The target was a chromate resistance protein from an Acidobacteriota bacterium.

Target sequence: MKKQYLNRSWVTRPRPGIDRVSSAWLIRRFIDPNAKFVFSDDPKRHPDAIPFDMFQAGGFGHRGEDCTFENLRKEFAIRDPKVATLAEIIHDADLADEKFGQGEGLGLDRVLIGWAQQGISDEELLRRGMELIDGLYHSSM

Starting nanobody, numbered sequentially along the chain: QVQLVESGGALVQPGGSLRLSCAASGFTFDDYDVRWYRQAPGKEREWVAGMIWGSDEKSYEDSVKGRFTISRDDARNTVYLQMNSLKPEDTAVYYCNVKTTRSYWGQGTQVTVSS

The two are predicted to dock like this:
């Protein structure tokens, strides 16, 4: 792992959907096992945090056709084939362009929406959402 | 129904300028990220520019930095892409994208830069 990305705070926007939830899962599992996640609509309040999906210089986000999950996977050269399958699922849910023909991510994104509408905190939404992503990962897609 | 309608695409000479508009109906841009993408003939669609609701943060693909500016007018529920110093490689169909709880795309507007 690259040393500069270990034991860091990572910042993203409130009410995370599937791209941000899955990106956080990817970060903690493959990039920064001790990652702390912060939710803010103003990245300047967290100058030492690494932004993801926030349009911040020095952070990670959508690139080309890729969503943030895909960008992180490529930038950190994550070669796990189950992660490659997740990337297709997250892409289709986040961009809704049917590039990979994977439908299950849309349903999971709707669950995240429903929890946010129930008033579930961003931290709890992330915790629950990362469990969903972990389950998808283990399904041997 | 959510709809995004792009307009303003035209044929221009190299070095010219255009302003693209993306008008929304069925929702407001208020709490949502807005992105511009483009697709050139024979190429994959690529992200060009984006902005976050509630922030000064705007971001641009490297080849358009300093030439393109994304902005929004909340009263008109419209997002703009100001394109200056246009080059032939900017020729593409330009698409507006908003990600709410799901992604919505407009139909695209054709920009052609040719001498």
């Amino acid at each position: 792992m690259k040393k500069q990305y270990l034991n860091r705070s990572w910042v993203t926007r409130p009410r995370p959907g599937i791209d941000r939830v899955s990106s956080a899962w990817l970060i903690r599992r493959f990039i920064d096992p001790n990652a702390k996640f912060v939710f803010s609509d103003d990245p300047k309040r967290h100058p030492d945090a690494i932004p993801f999906d926030m349009f911040q210089a020095g952070g990670f986000g959508h690139r080309g056709e890729d969503c943030t999950f895909e960008n992180l996977r490529k930038e950190f050269a994550i070669r796990d084939p189950k992660v490659a399958t997740l990337a297709e699922i997250i892409h289709d849910a986040d961009l809704a362009d049917e590039k990979f023909g994977q439908g299950e991510g849309l349903g999971l994104d709707r669950v995240l929406i429903g929890w946010a509408q129930q008033g579930i905190s961003d931290e709890e939404l992330l915790r629950r959402g990362m469990e969903l992503i972990d389950g998808l990962y283990h399904s041997s897609m | 129904q959510v709809q995004l309608v792009e307009s303003g695409g035209a044929l221009v000479q190299p070095g010219g300028s255009l302003r693209l508009s993306c008008a929304a109906s069925g929702f407001t841009f208020d709490d949502y990220d807005v992105r511009w993408y483009r697709q050139a003939p024979g190429k994959e669609r690529e992200w060009v520019a984006g902005m976050i609701w509630g922030s000064d943060e705007k971001s641009y693909e490297d080849s358009v930095k300093g030439r393109f500016t994304i902005s929004r007018d909340d009263a008109r529920n419209t997002v703009y892409l100001q394109m200056n110093s246009l080059k032939p490689e900017d020729t593409a169909v330009y698409y507006c994208n908003v990600k709410t709880t799901r992604s919505y795309w407009g139909q695209g507007t054709q920009v052609t830069v040719s001498s």

Every structure and every effect on binding here was computed, so take them as a model's plausible guesses rather than measurements.

## Variant 1: R35→E

What happened to predicted binding with R35→E was that it went down. This mutation reversed a charge in the binder's CDR1. Neither the starting design nor the variant could be placed reliably on the target, so we had no contacts to explain the drop. The starting design remained the current lead.

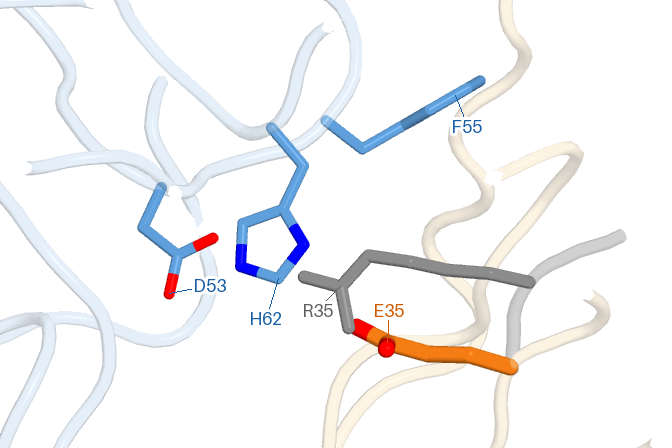
R35→E near target D53, F55 and H62, with the old side chain in gray, the new one in orange and target residues in blue. Here and below, any dashes link polar atoms that lie close in one sampled model; the discussion ignores those that don't recur across predictions.

## Variant 2: M51→G

Next came M51→G, and the computed verdict was a gain. With this CDR2 methionine gone, the nanobody took up a definite position on the target, although the glycine itself only grazed target F55. Perhaps the benefit came from removing bulk or letting the backbone adjust. M51→G was carried forward as the current lead.

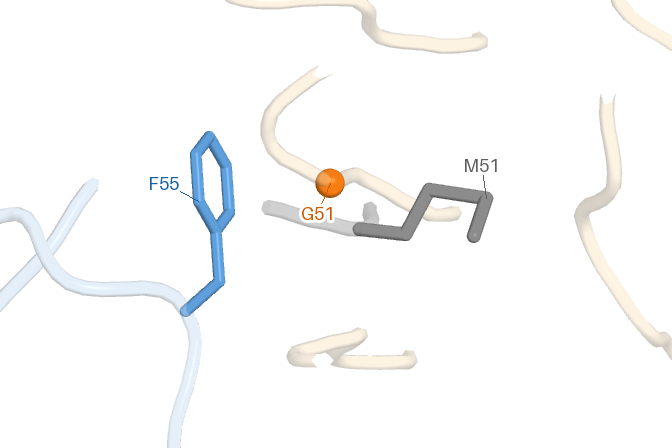
M51→G, shown beside target F55.

## Variant 3: T101→W

With T101→W, the modelled complex seemed more loosely bound. In CDR3, threonine and tryptophan both rested against target I113, so the large ring found no new partner. Meanwhile, binder D31 lost its salt bridge to target R15, suggesting that the added bulk disturbed the fit elsewhere. Threonine stayed.

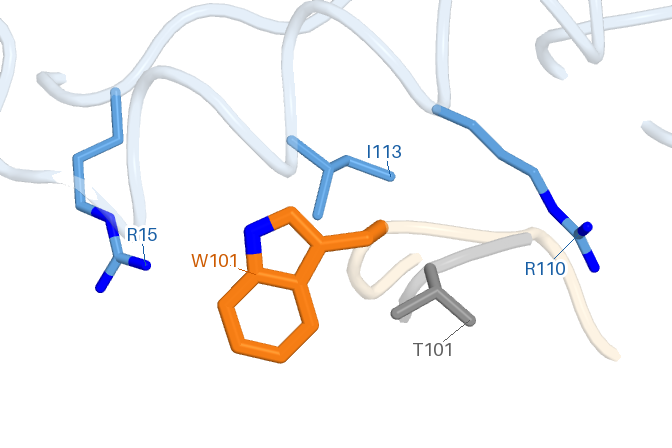
T101→W, with target R15, R110 and I113.

## Variant 4: R35→S

Introducing R35→S into the binder sharply lowered its predicted affinity. In the current lead, the arginine lay against target H62; with serine, the nanobody no longer had a dependable placement. A side chain that short probably could not span the same distance, and the mutation was dropped.

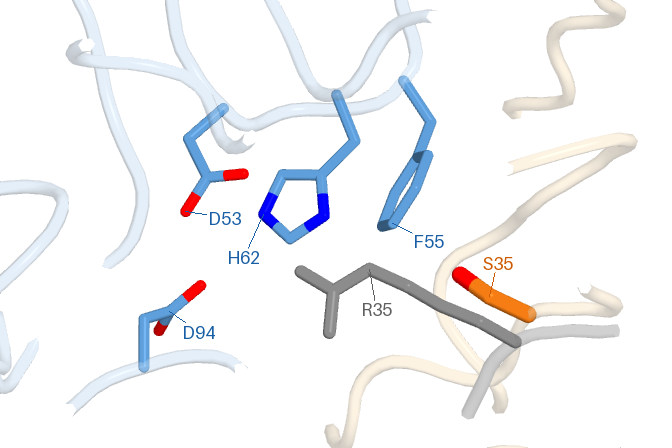
R35→S amid target D53, F55, H62 and D94.

## Variant 5: R102→I

Under R102→I, predicted binding was essentially unaffected. This CDR3 arginine had been close to another positive charge, target R110. Isoleucine removed that pairing and brushed target L106, while binder T101 settled against R110. You might expect that to help, but the repulsion apparently cost little. The current lead did not change.

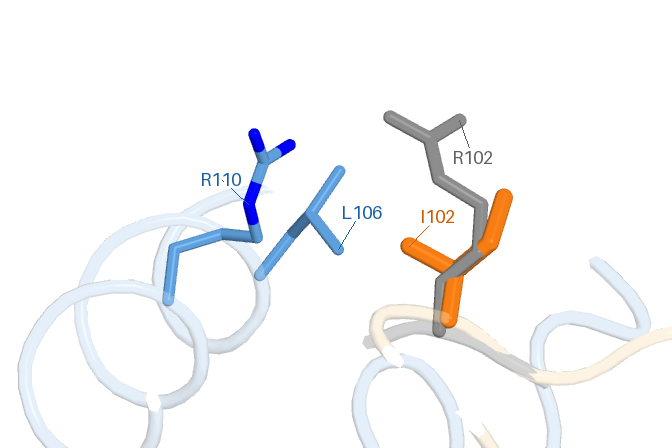
R102→I, next to target L106 and R110.

## Variant 6: D31→L

What D31→L did to computed binding was bring it down. The CDR1 aspartate had formed a salt bridge with target R15, whereas leucine found no lasting partner. Leucine cannot answer an arginine's charge, so the missing ion pair was the likely cause. D31 was retained.

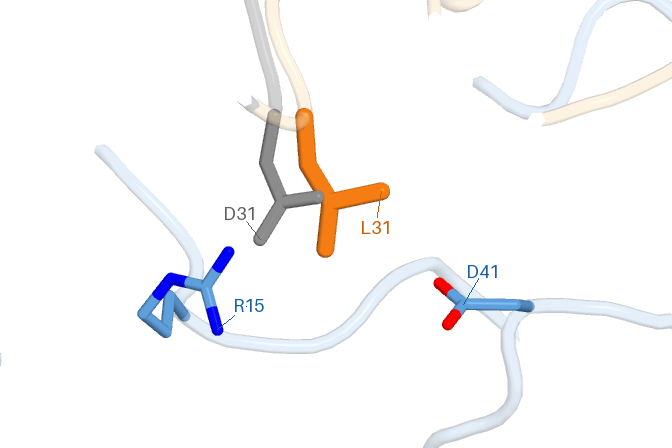
D31→L, with target R15 and D41.

## Variant 7: E57→L

For E57→L, the predicted verdict was a large gain. The CDR2 glutamate had been in a mixed environment, bridging to target K44 but also sitting near the negative target D42. Leucine gave up both and nestled against target P43. Elsewhere, binder R102 was no longer near target R110, and binder S103 lost contact with target A96.

A nonpolar contact with proline seemed to be worth more than a salt bridge compromised by repulsion. The current lead became M51→G/E57→L.

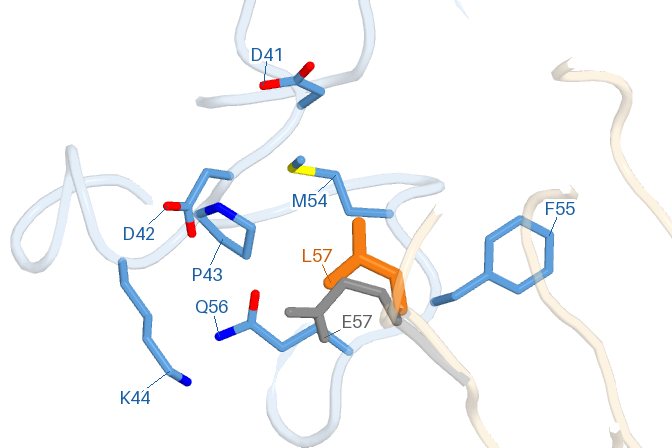
E57→L among target D41, D42, P43, K44, M54, F55 and Q56.

## Variant 8: T101→W

With T101→W on this new background, the complex was predicted to be less tightly bound. Threonine now touched both R110 and I113 on a target helix. Tryptophan kept only R110, and binder R35 came away from target F55. The smaller residue appeared to fit the helix surface better, and it stayed.

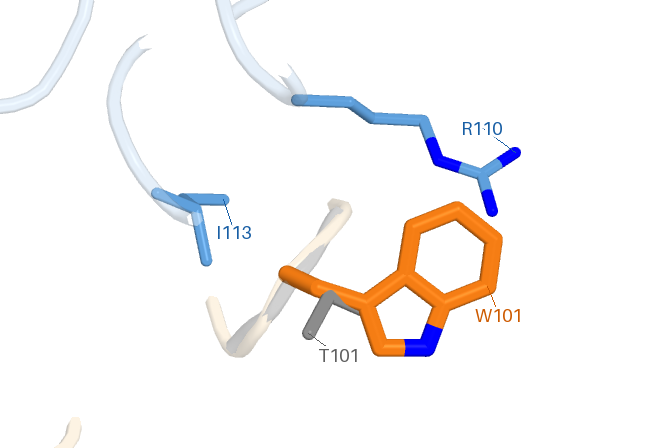
T101→W, beside target R110 and I113.

## Variant 9: F29→D

Putting F29→D into the binder reduced its expected affinity. Neither residue at this CDR1 position made a consistent contact with the target, yet the neighbours changed partners. Binder D31 lost target R15, while binder R35 moved away from target R13 and switched its salt bridge from target D53 to D94. The phenylalanine may have supported the loop from within, a job a charged residue does poorly. F29 was kept.

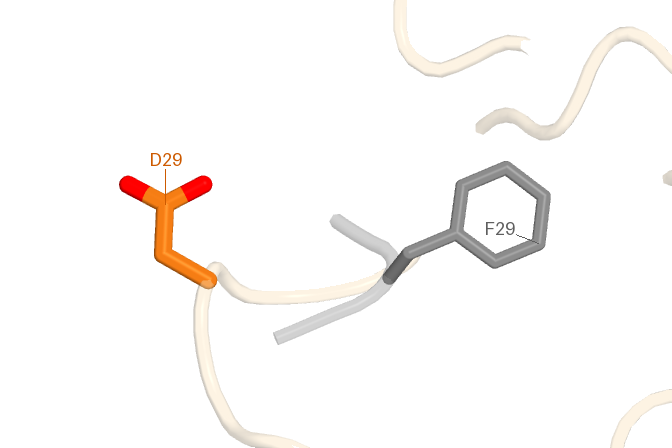
F29→D, with the old binder laid onto the new pose and no target residue near enough to draw.

## Variant 10: S103→L

Under S103→L, modelled binding was far worse. This CDR3 serine had hydrogen-bonded to the backbone of target D94 and L95 while fitting against L95. With leucine, no convincing arrangement of the complex emerged. Losing the hydroxyl and adding bulk so close to the target's backbone could both have contributed, and the variant was set aside.

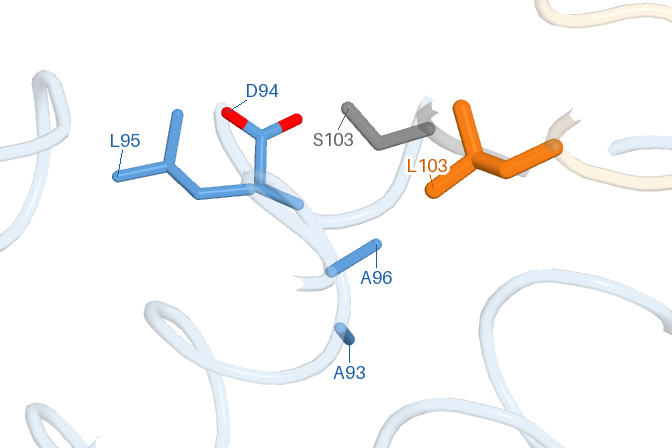
S103→L, alongside target A93, D94, L95 and A96.

## Variant 11: S59→I

What happened with S59→I was that predicted binding fell. The CDR2 serine had touched only target F55, and isoleucine reached Q56 and A57 as well. But the salt bridge from binder D31 to target R15 disappeared, so the wider local contact may have come at the expense of the overall fit. The current lead stood.

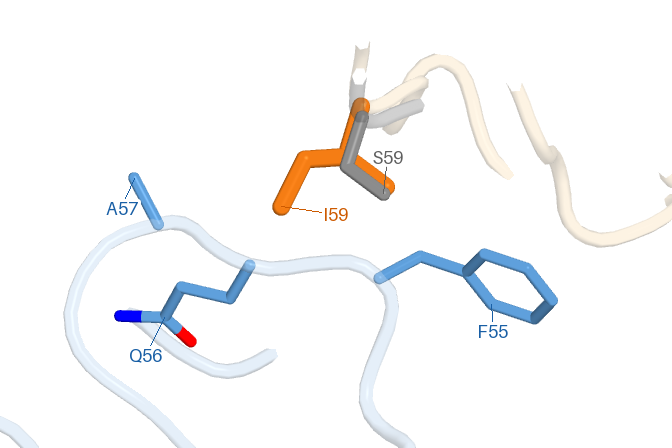
S59→I, with target F55, Q56 and A57.

## Variant 12: R35→Q

Then came R35→Q, and the computed verdict was a heavy loss. Although near the positive target R13, the arginine had made a salt bridge with target D53, leaned on F55 and H62, and hydrogen-bonded to H62. With glutamine, the binder's position became uncertain. Taken with the glutamate and serine results, this suggested that the site needed both reach and positive charge. R35 stayed.

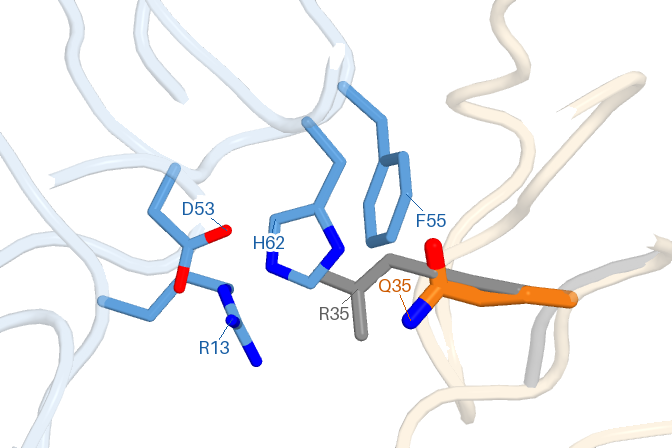
R35→Q amid target R13, D53, F55 and H62.

## Variant 13: S59→G

With S59→G, the modelled complex seemed more tightly bound. Glycine only skimmed target F55, where serine had pressed against it, and binder D33 and R35 also lost their contacts with that ring. In exchange, binder L57 reached target R13.

Since isoleucine had hurt here, a reasonable reading was that less bulk let CDR2 settle more favorably. The current lead became M51→G/E57→L/S59→G.

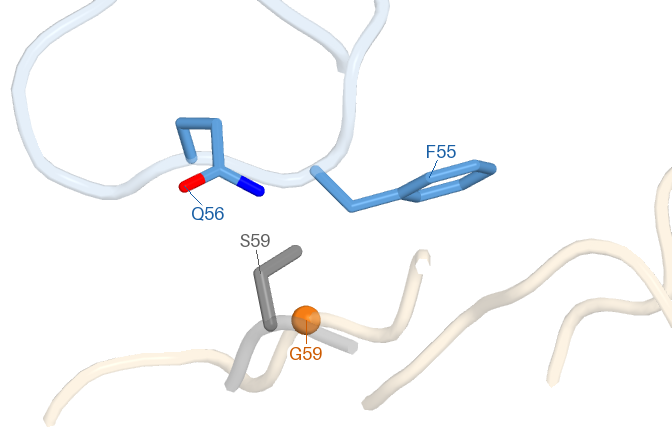
S59→G, next to target F55 and Q56.

## Variant 14: G50→R

Introducing G50→R greatly lowered the binder's predicted affinity. This CDR2 glycine had been just within reach of target F55, and with arginine there was no trustworthy docking to inspect. There may have been no room for a long, charged side chain. Glycine was retained.

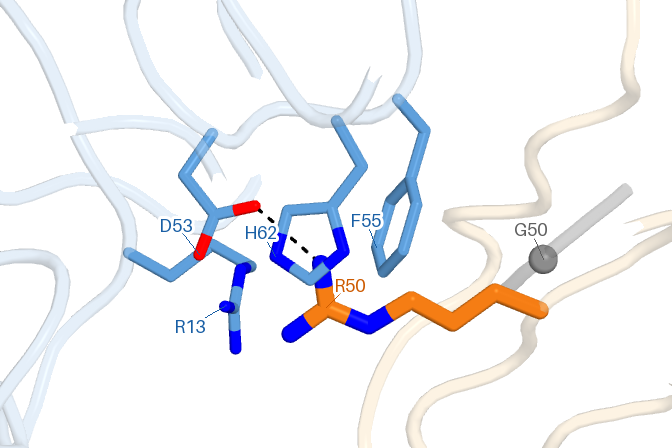
G50→R, with target R13, D53, F55 and H62.

## Variant 15: S103→Q

Under S103→Q, computed binding was much worse. Glutamine kept the hydrogen bond to the backbone of target D94 but lost both interactions with L95, lying against D94 and A96 instead. Binder K99 traded its packing against target D94 for a salt bridge.

So polarity alone was not enough. As with leucine, the larger side chain probably fitted poorly, and serine stayed.

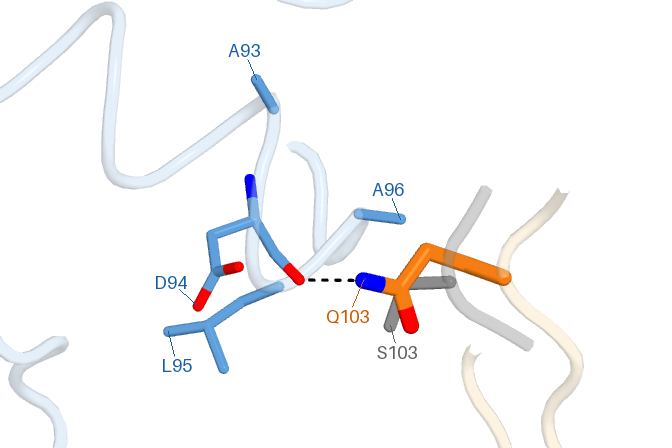
S103→Q, alongside target A93, D94, L95 and A96.

## Variant 16: I52→Q

For I52→Q, the modelled verdict was a gain. The CDR2 isoleucine had rested against target R13 and F55, and glutamine replaced those contacts with a hydrogen bond to R13. An amide oxygen is a natural acceptor for arginine, which plausibly explained the benefit. The mutation joined the current lead.

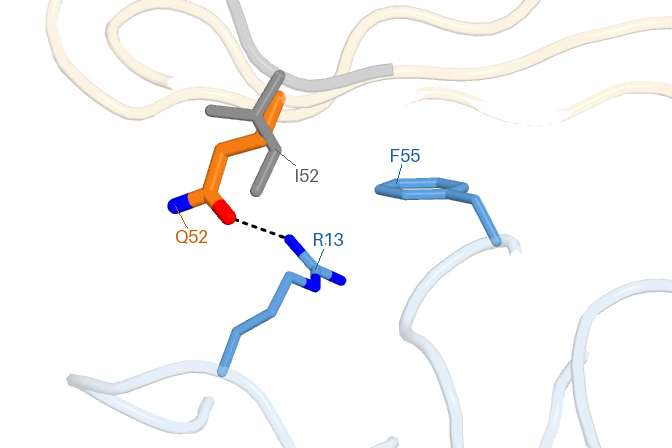
I52→Q, beside target R13 and F55.

## Variant 17: T101→W

With T101→W added to this lead, the predicted complex seemed about as tightly bound as before. Tryptophan again held target R110 and gave up I113, but this time no contacts were lost elsewhere. That may be why the earlier penalty vanished. With no benefit either, it was not adopted.

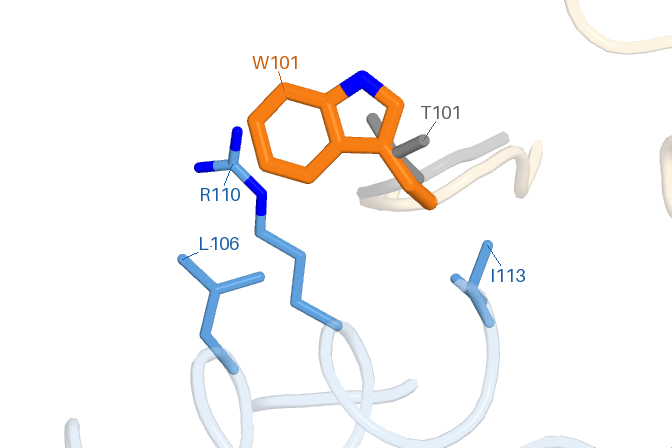
T101→W, with target L106, R110 and I113.

## Variant 18: R102→P

Introducing R102→P left the expected affinity about the same. Proline, like arginine, made only glancing contact with target L106 and R110. Around it, binder T101 left target I113 to touch and hydrogen-bond with D109, binder S103 lost its hold on target L95, and binder W105 came to lie against L95. These changes may have cancelled out, and the current lead was kept.

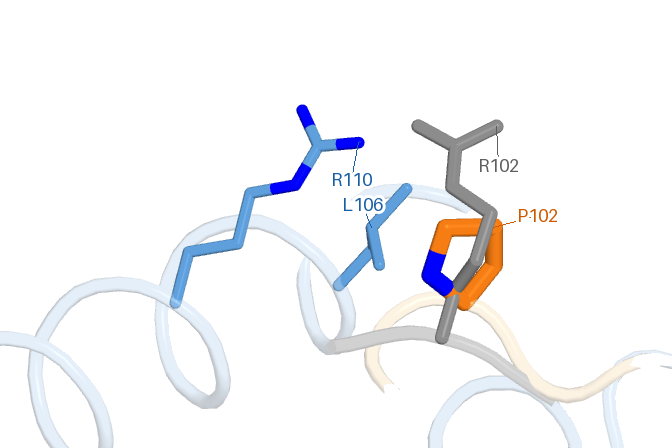
R102→P, next to target L106 and R110.

## What the target wanted

The best design overall was M51→G/I52→Q/E57→L/S59→G, with all four mutations in CDR2. It was predicted to bind far better than the start, through a confidently modelled interface.

Final sequence: QVQLVESGGALVQPGGSLRLSCAASGFTFDDYDVRWYRQAPGKEREWVAGGQWGSDLKGYEDSVKGRFTISRDDARNTVYLQMNSLKPEDTAVYYCNVKTTRSYWGQGTQVTVSS

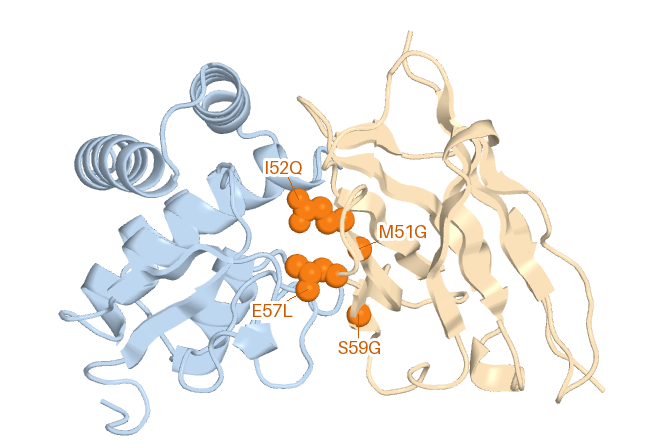
The whole final complex, with the target in pale blue, the binder in pale orange and side chains that differ from the start as orange spheres.

In CDR2, the predictions favored a nonpolar leucine at 57, which ended up against target R13, D41, P43, M54 and F55, and a hydrogen-bonding glutamine at 52 for target R13. Near target F55 they favored leaving space, with glycines at binder positions 50, 51 and 59.

In CDR1, they favored complementary charges: D31 for target R15, and R35, which finally lay against target H62 and bridged to D94. In CDR3, they favored a small hydroxyl side chain at 103 for the backbone of target D94 and L95. Threonine at 101 sufficed against target R110 and I113, while 102 tolerated both replacements tried.

Other modelled contacts were never tested by mutation. Binder D33 and K99 formed salt bridges with target R13 and D109, respectively, and the framework aromatics Y37, W47 and W105 between them met target H62, G64 and L95.

The predictions argued against replacing R35, removing the charge at 31, making 29 acidic, or adding bulk at 50, 59 or 103, and tryptophan at 101 never helped. Overall, they favored a binder that kept its polar anchors, offered a nonpolar side chain to target P43, and stayed small where room appeared scarce.